A lone phenylalanine, the only aromatic residue at the site, sits on a largely helical surface among alanines, a leucine and several polar and acidic side chains. That surface belongs to our target, a phosphopantetheine-binding protein from Actinomycetes, and the binder is a nanobody. All structures and binding effects here are computed rather than measured, so they may be mistaken.

The target sequence: MTQMTRMTLAELTTLLRECAGEDETVDLDGDVLDTPFADLNYDSLAVLQTVGRIEREYGVLLADDTVAEAATPRLLLQFVNAGLTEARTRPAQA

The starting nanobody: QVQLVESGGGLVQVGGSLRLSCVVSGSTLPLLIMGWYRQAPGKRREMVADIRLSGRTNYAGSVKGRFTISRDNAKKTSYLQMNNVKPEDTGVYYCRLLLDGVYWGQGTQVTVSS

Here is the predicted structure of the unmutated complex.
């Protein structure tokens, strides 16, 4: 079911809160799309844990260096949604 | 709509050089990963090289030290510089793009002659 939907910013911020918590000085409900994860007080471990949760719940395999390359929520969402598009449009392999 | 157009293929002598280009059009999204794959007759398509937004590169072991991938973000173009080519480099070279999904070019033939 989650394999058939695009991930939204709201869904990403929910997973970030669940996986790594929320810094009270950061408004995750604000305009955070282009704010680097480090400036939202998420380190690379927090992003890695969130990526792992995304892979399990959305049934995607992300590029192996997604954590290193996706510095912002916008970029991470693009990686995730490219993976979801691939899962939906790729013919079943027999 | 997104299009990938390869150019620069052709005939090259063993030990020679050739430069392939792939121009991406039809999108304003960041080009997450640009890459080159190749397929020789009777073989599976294999990765040759790719390059990330950051400029970080990966190469197949068989081409490392001989091929160089680069990108020009202003021109939305990736380049594969093929140096010291060998007969086993013969094949159809395909541009691959990770964008909002995976896109492939039409392929350009590279033939290495002795």
């Amino acid at each position: 079911m989650t394999q058939m939907t695009r991930m939204t910013l709201a869904e990403l911020t929910t997973l970030l809160r669940e996986c790594a918590g929320e810094d009270e000085t950061v408004d995750l409900d604000g305009d955070v799309l282009d704010t680097p994860f480090a400036d939202l007080n998420y380190d690379s471990l927090a992003v890695l844990q969130t990526v792992g949760r995304i892979e399990r719940e959305y049934g995607v395999l992300l590029a192996d260096d997604t954590v290193a390359e996706a510095a912002t929520p916008r970029l991470l969402l693009q990686f995730v949604n490219a993976g979801l598009t691939e899962a939906r449009t790729r013919p079943a392999q027999a | 709509q997104v299009q990938l157009v390869e150019s620069g293929g052709g005939l090259v002598q063993v030990g020679g050089s050739l430069r392939l280009s792939c121009v991406v059009s039809g999108s304003t999204l960041p080009l997450l990963i640009m890459g080159w794959y190749r397929q020789a007759p009777g073989k599976r398509r294999e990765m040759v090289a790719d390059i990330r937004l950051s400029g970080r590169t990966n190469y197949a072991g068989s081409v490392k030290g001989r091929f160089t991938i680069s990108r020009d973000n202003a021109k939305k173009t990736s380049y594969l510089q093929m140096n010291n080519v060998k007969p086993e480099d013969t094949g159809v070279y395909y541009c691959r793009l990770l964008l909002d999904g995976v896109y492939w070019g039409q392929g350009t033939q590279v033939t290495v002659s002795s």

Residues are numbered sequentially along each chain, not by an antibody scheme. In the starting model, the nanobody's CDR1 loop lies against the target's Leu75, Gln78 and Phe79, while CDR2 faces the acidic Asp64, Asp65 and Glu69. CDR3 follows a target helix from Gln78 to Glu86. Every mutation is in the nanobody, and each candidate is made from, and compared with, the best design so far.

What does R52L + V102E do? In CDR2, Arg52 forms salt bridges with the target's Asp64 and Asp65 and rests against Glu69. In CDR3, Val102 lies on the target's Glu86 and hydrogen-bonds to it through its backbone. The pair is expected to reduce affinity sharply, and no reliable binding pose emerges. Removing a positive charge and adding a negative one may suit this acidic surface poorly, but the effects can't be separated.

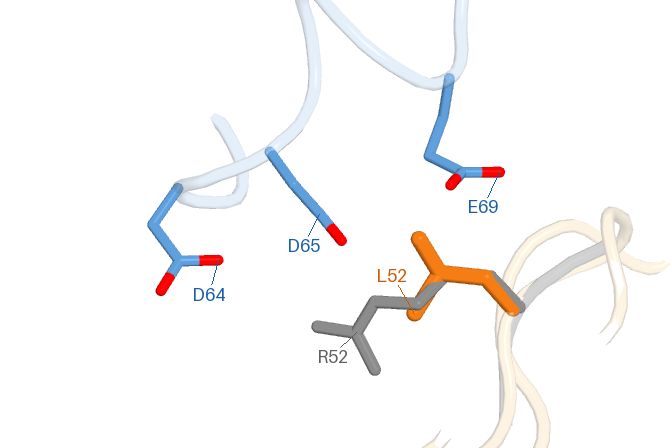
R52L, overlaid on the earlier design's pose, near the target's Asp64, Asp65 and Glu69, with the old side chain gray, the new one orange and target residues blue. Dashes in these pictures mark polar contacts in a single prediction; some don't hold up in repeat predictions, and the text doesn't count them.

How does CDR3 respond to L99M + D100T? Leu99 and Asp100 use their backbones to hydrogen-bond to the target's Gln78 and Thr85, respectively. Affinity is expected to fall, and the model can't place the nanobody with confidence. Backbone bonds can in principle survive a change of side chain, so perhaps the loop's shape is disturbed.

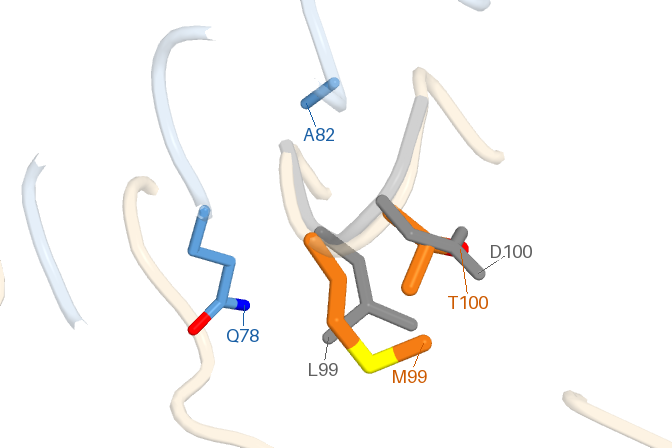
L99M + D100T with the target's Gln78 and Ala82.

What about L29A, in CDR1? Leu29 only grazes the target's Gln78. Shortening it is expected to cause a large drop in affinity, with no dependable pose. So faint a contact doesn't explain the result, though the leucine may help support its own loop.

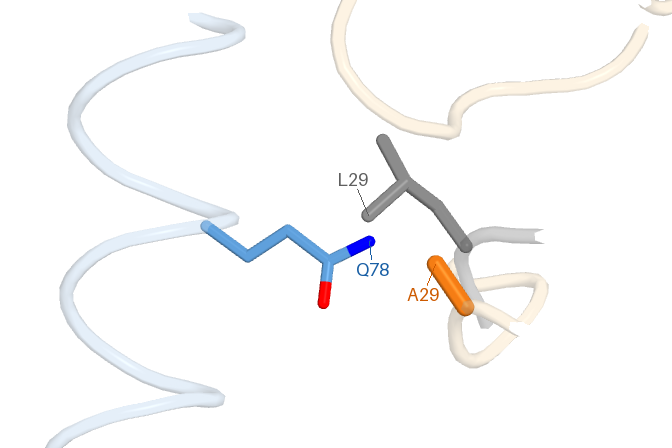
L29A beside the target's Gln78.

How does L32H fare? Leu32, also in CDR1, sits against the target's Gln78 and Phe79. This mutation is expected to reduce affinity greatly, and leaves the pose uncertain. Histidine is flatter and more polar than leucine, and is probably a poorer partner for this greasy spot.

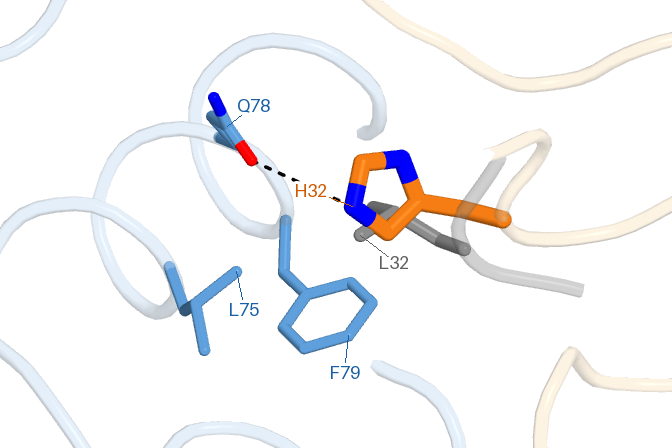
L32H with the target's Leu75, Gln78 and Phe79.

And L29R, which swaps the leucine skimming the target's Gln78 for a long, charged side chain? Reduced affinity is the expectation. Arg29 does pack against Gln78, but it also comes near the target's Arg6, and the nanobody's Arg52 stops packing against the target's Asp65. Repulsion between like charges may contribute, although alanine's result suggests that losing the leucine is costly in itself.

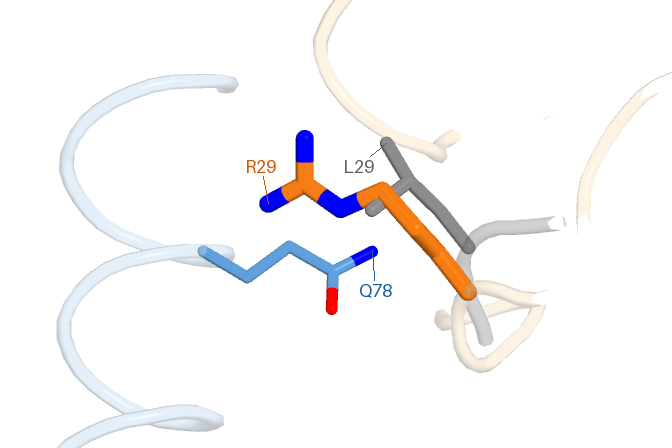
L29R next to the target's Gln78.

What happens with R52Y + G101Y? Arg52 holds its salt bridges to the target's Asp64 and Asp65, while Gly101 in CDR3 just brushes the target's Ala82, Thr85 and Glu86. Together the tyrosines are expected to reduce affinity. Tyr52 hydrogen-bonds to the backbone of the target's Asp65 and lies against Asp65, Glu69 and Phe79, and Tyr101 meets Thr85. However, the salt bridges go, as do the backbone bonds from the nanobody's Asp100 and Val102. The added bulk apparently brings no net benefit.

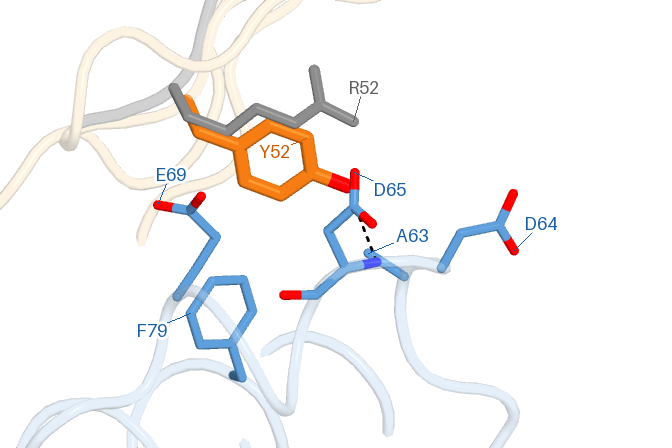
R52Y with the target's Ala63, Asp64, Asp65, Glu69 and Phe79.

What does R52T do on its own? It replaces that same salt-bridging arginine with a short side chain bearing a hydroxyl. The mutation is expected to enhance affinity, and this candidate becomes the best design so far. Thr52 still packs against the target's Asp65 and Glu69 and adds a hydrogen bond to Glu69, while the nanobody's Arg56 now reaches the target's Ala68. A compact hydrogen-bond donor seems to fit here better than a long, flexible cation.

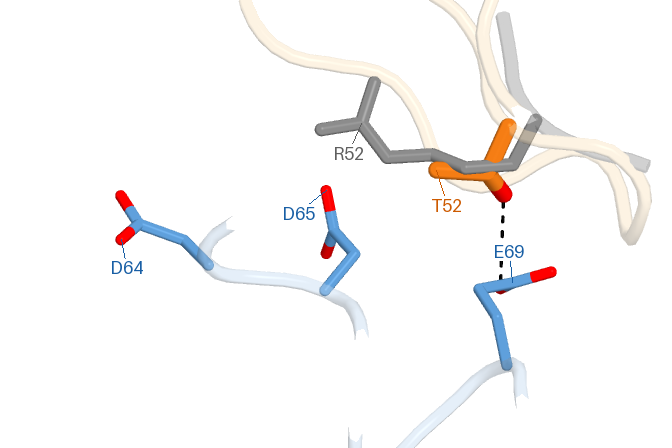
R52T with the target's Asp64, Asp65 and Glu69.

With Thr52 carried forward, what comes of T52V + L99F? Thr52 hydrogen-bonds to the target's Glu69, and Leu99's backbone to the target's Gln78. A steep reduction in affinity is expected, and no convincing pose is found. Valine has threonine's shape without its hydroxyl, so it cannot make that side-chain bond, but the phenylalanine could just as well be responsible.

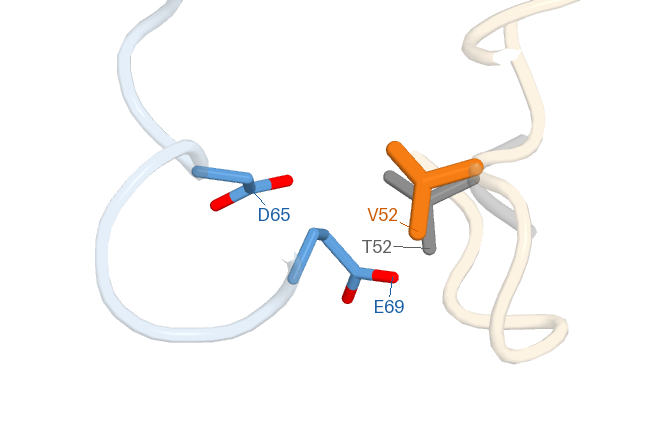
T52V with the target's Asp65 and Glu69.

How does S54T + L99F compare? Ser54 in CDR2 bonds to the target's Glu69 through both backbone and side chain, and Leu99 again supplies the backbone bond to the target's Gln78. This candidate is also expected to reduce affinity substantially. Those bonds all persist, Thr54 adds packing against Glu69, and the nanobody's Arg96 gains a salt bridge with the target's Glu86, while Val102 loses its backbone bond there. The contacts don't account for so large a loss. L99F, shared with the previous candidate, is a suspect but is never tested alone.

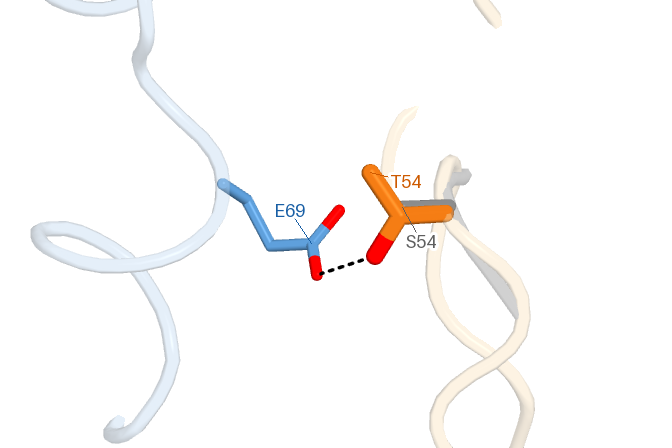
S54T beside the target's Glu69.

What is the effect of L99G + V102L? Leu99 bonds to the target's Gln78 and Val102 to its Glu86, both through the backbone, and Val102 also packs there. Affinity is expected to drop steeply, with the binding pose unresolved. Glycine may loosen CDR3, or the larger leucine may fit badly against Glu86.

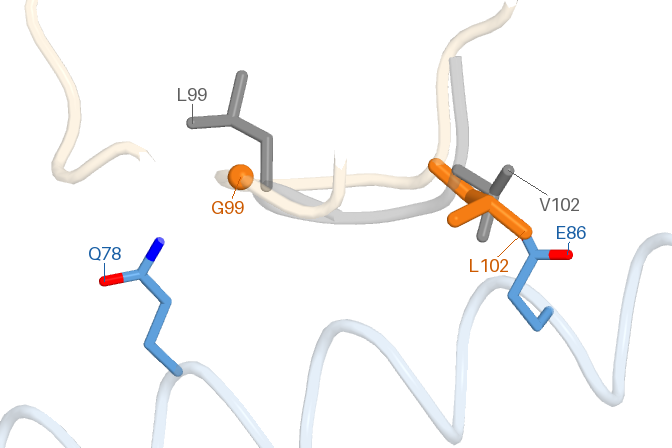
L99G + V102L, overlaid on the earlier design's pose, with the target's Gln78 and Glu86.

Where does L32T + L99K lead? Both leucines meet the target's Gln78, and Leu32 also covers its Phe79. The pair is expected to reduce affinity severely, and the model settles on no trustworthy arrangement. Polar replacements for these hydrophobic residues may be unwelcome, in line with L32H, though neither mutation is isolated here.

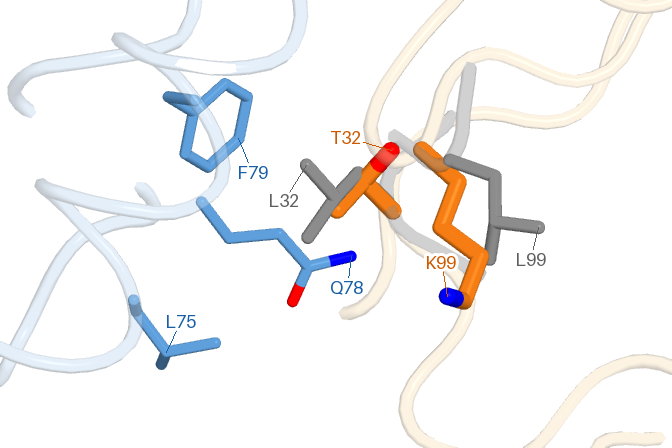
L32T + L99K, overlaid on the earlier design's pose, with the target's Leu75, Gln78 and Phe79.

What about T52L + D100E? Thr52 nestles against the target's Asp65 and Glu69, hydrogen-bonding to the latter, and Asp100's backbone bonds to the target's Thr85. Much lower affinity is expected, again without a credible pose. Leucine would put a larger, nonpolar group among acids, although the longer side chain at position 100 may also matter.

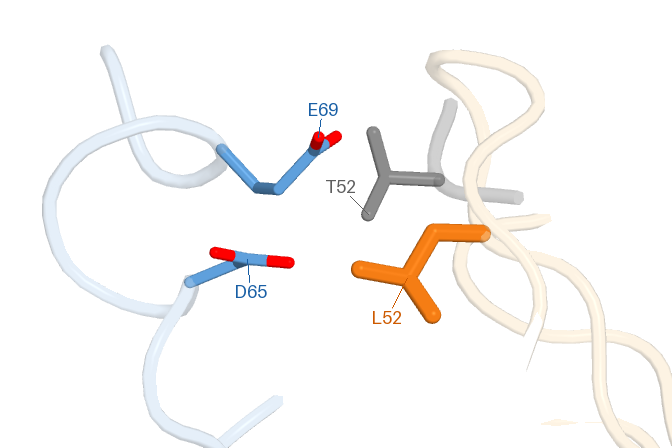
T52L with the target's Asp65 and Glu69.

What follows from the charge reversal R56E? In CDR2, Arg56 forms salt bridges with the target's Asp65 and Glu69 and leans on its Ala68. The swap is expected to reduce affinity by a wide margin. Glu56 makes only marginal contact with Glu69, and new packing between the nanobody's Leu53 and the target's Leu75 doesn't compensate. Most likely, attraction to the acidic patch has turned into repulsion.

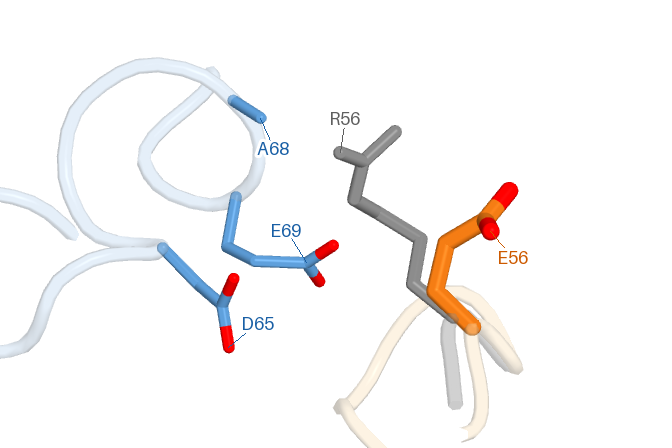
R56E with the target's Asp65, Ala68 and Glu69.

How does N58H + G101N turn out? Asn58 in CDR2 lightly touches the target's Asp65, and Gly101 skims its Ala82, Thr85 and Glu86. The combination is expected to enhance affinity, making it the new best design so far. His58 remains on the fringe of Asp65, while Asn101 packs against Thr85, and the backbone bonds from the nanobody's Asp100 and Val102 disappear. The new packing may help, but Tyr101 made a similar trade in a candidate that fared worse, and neither mutation can be credited alone.

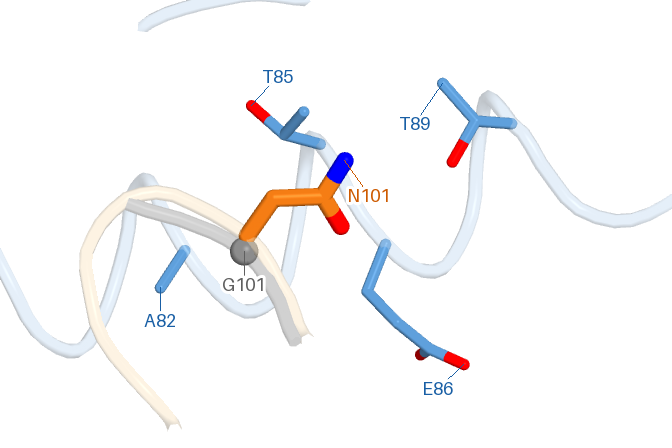
G101N with the target's Ala82, Thr85, Glu86 and Thr89.

Keeping both mutations, what does T52N + D100S do? Thr52 retains its hydrogen bond to the target's Glu69, while Asp100 now only brushes the target's Asn81, Ala82 and Thr85. The expected result is a major reduction in affinity, with no well-defined pose. Asparagine can donate hydrogen bonds too, but perhaps not with threonine's geometry. Alternatively, Asp100 may matter to the shape of CDR3.

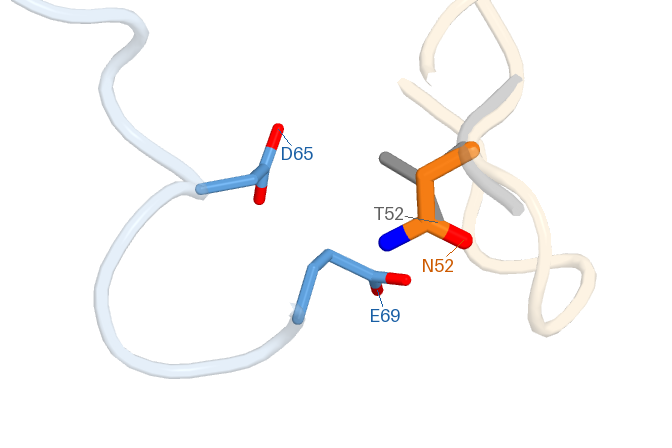
T52N, overlaid on the earlier design's pose, with the target's Asp65 and Glu69.

What does R56I do to the salt-bridging residue in CDR2? At this stage Arg56 pairs with the target's Glu69. Isoleucine is expected to reduce affinity. It makes only glancing contact with the target's Asp65, Ala68 and Glu69, although the nanobody's Leu53 gains a backbone bond to Glu69. Taken with R56E, this suggests that the positive charge is useful here.

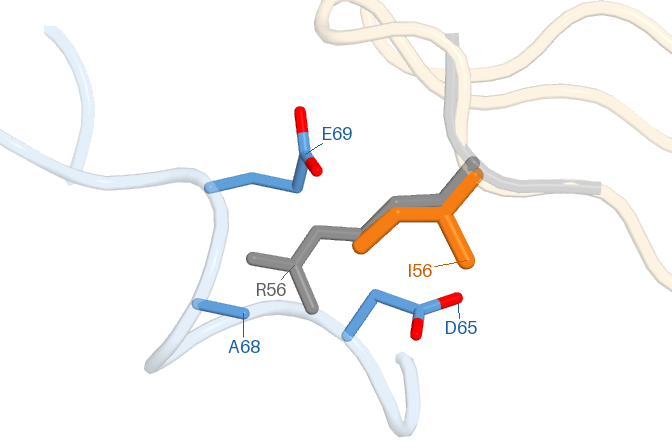
R56I with the target's Asp65, Ala68 and Glu69.

And how does L99A behave? Leu99's link to the target is its backbone hydrogen bond to Gln78. Trimming the side chain is expected to lower affinity. Ala99 keeps that bond, and the nanobody's Leu29 even gains packing against Gln78, so the contacts leave the loss unexplained. The leucine may help hold CDR3 in shape, which would fit the decline in every candidate that replaces it.

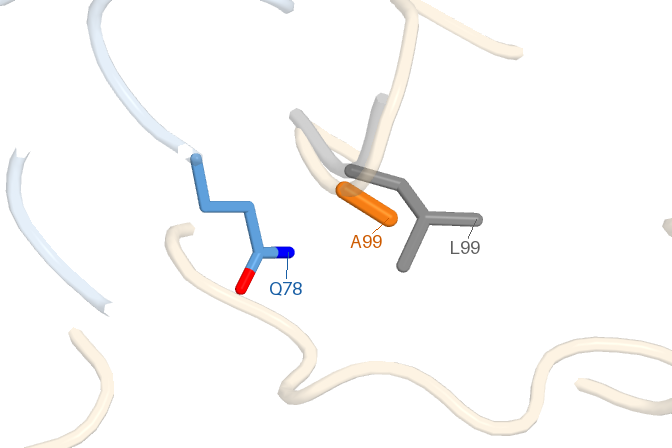
L99A beside the target's Gln78.

The best design overall carries R52T + N58H + G101N. Its predicted affinity is far better than the starting nanobody's, and its modelled interface is moderately confident.

Its sequence: QVQLVESGGGLVQVGGSLRLSCVVSGSTLPLLIMGWYRQAPGKRREMVADITLSGRTHYAGSVKGRFTISRDNAKKTSYLQMNNVKPEDTGVYYCRLLLDNVYWGQGTQVTVSS

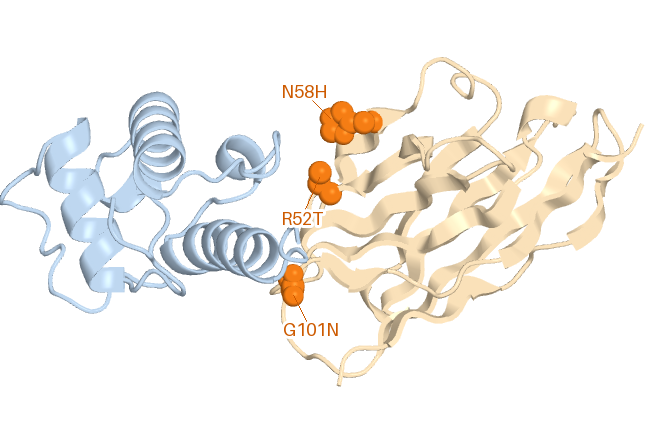
The final complex, with the target pale blue, the nanobody pale orange and side chains that differ from the start as orange spheres.

So what does this target want? The predictions favor hydrophobic side chains around its Leu75 and Phe79. The nanobody's Pro30 covers Leu75, while Leu32, Ile33 and Leu98 gather on Phe79, with Leu98 also reaching Ala82. The backbones of Pro30 and Leu99 bond to the target's Gln78. Leucine is also preferred at nanobody positions 29 and 99, even though those side chains do little directly at the interface.

At the target's Asp65 and Glu69, the predictions favor small hydroxyl-bearing residues at nanobody positions 52 and 54, here threonine and serine, backed by arginine at 56. Further along, the nanobody's Asn101 and Val102 rest on the target's Thr85 and Glu86, with Asn101 supported only in combination with His58.

The models argue against an acidic or nonpolar residue at nanobody position 56, a polar one at 32, and replacing Leu29 or Leu99. More tentatively, since those mutations come in pairs, they discourage exchanging Thr52 for a nonpolar or larger residue, or altering Asp100 or Val102.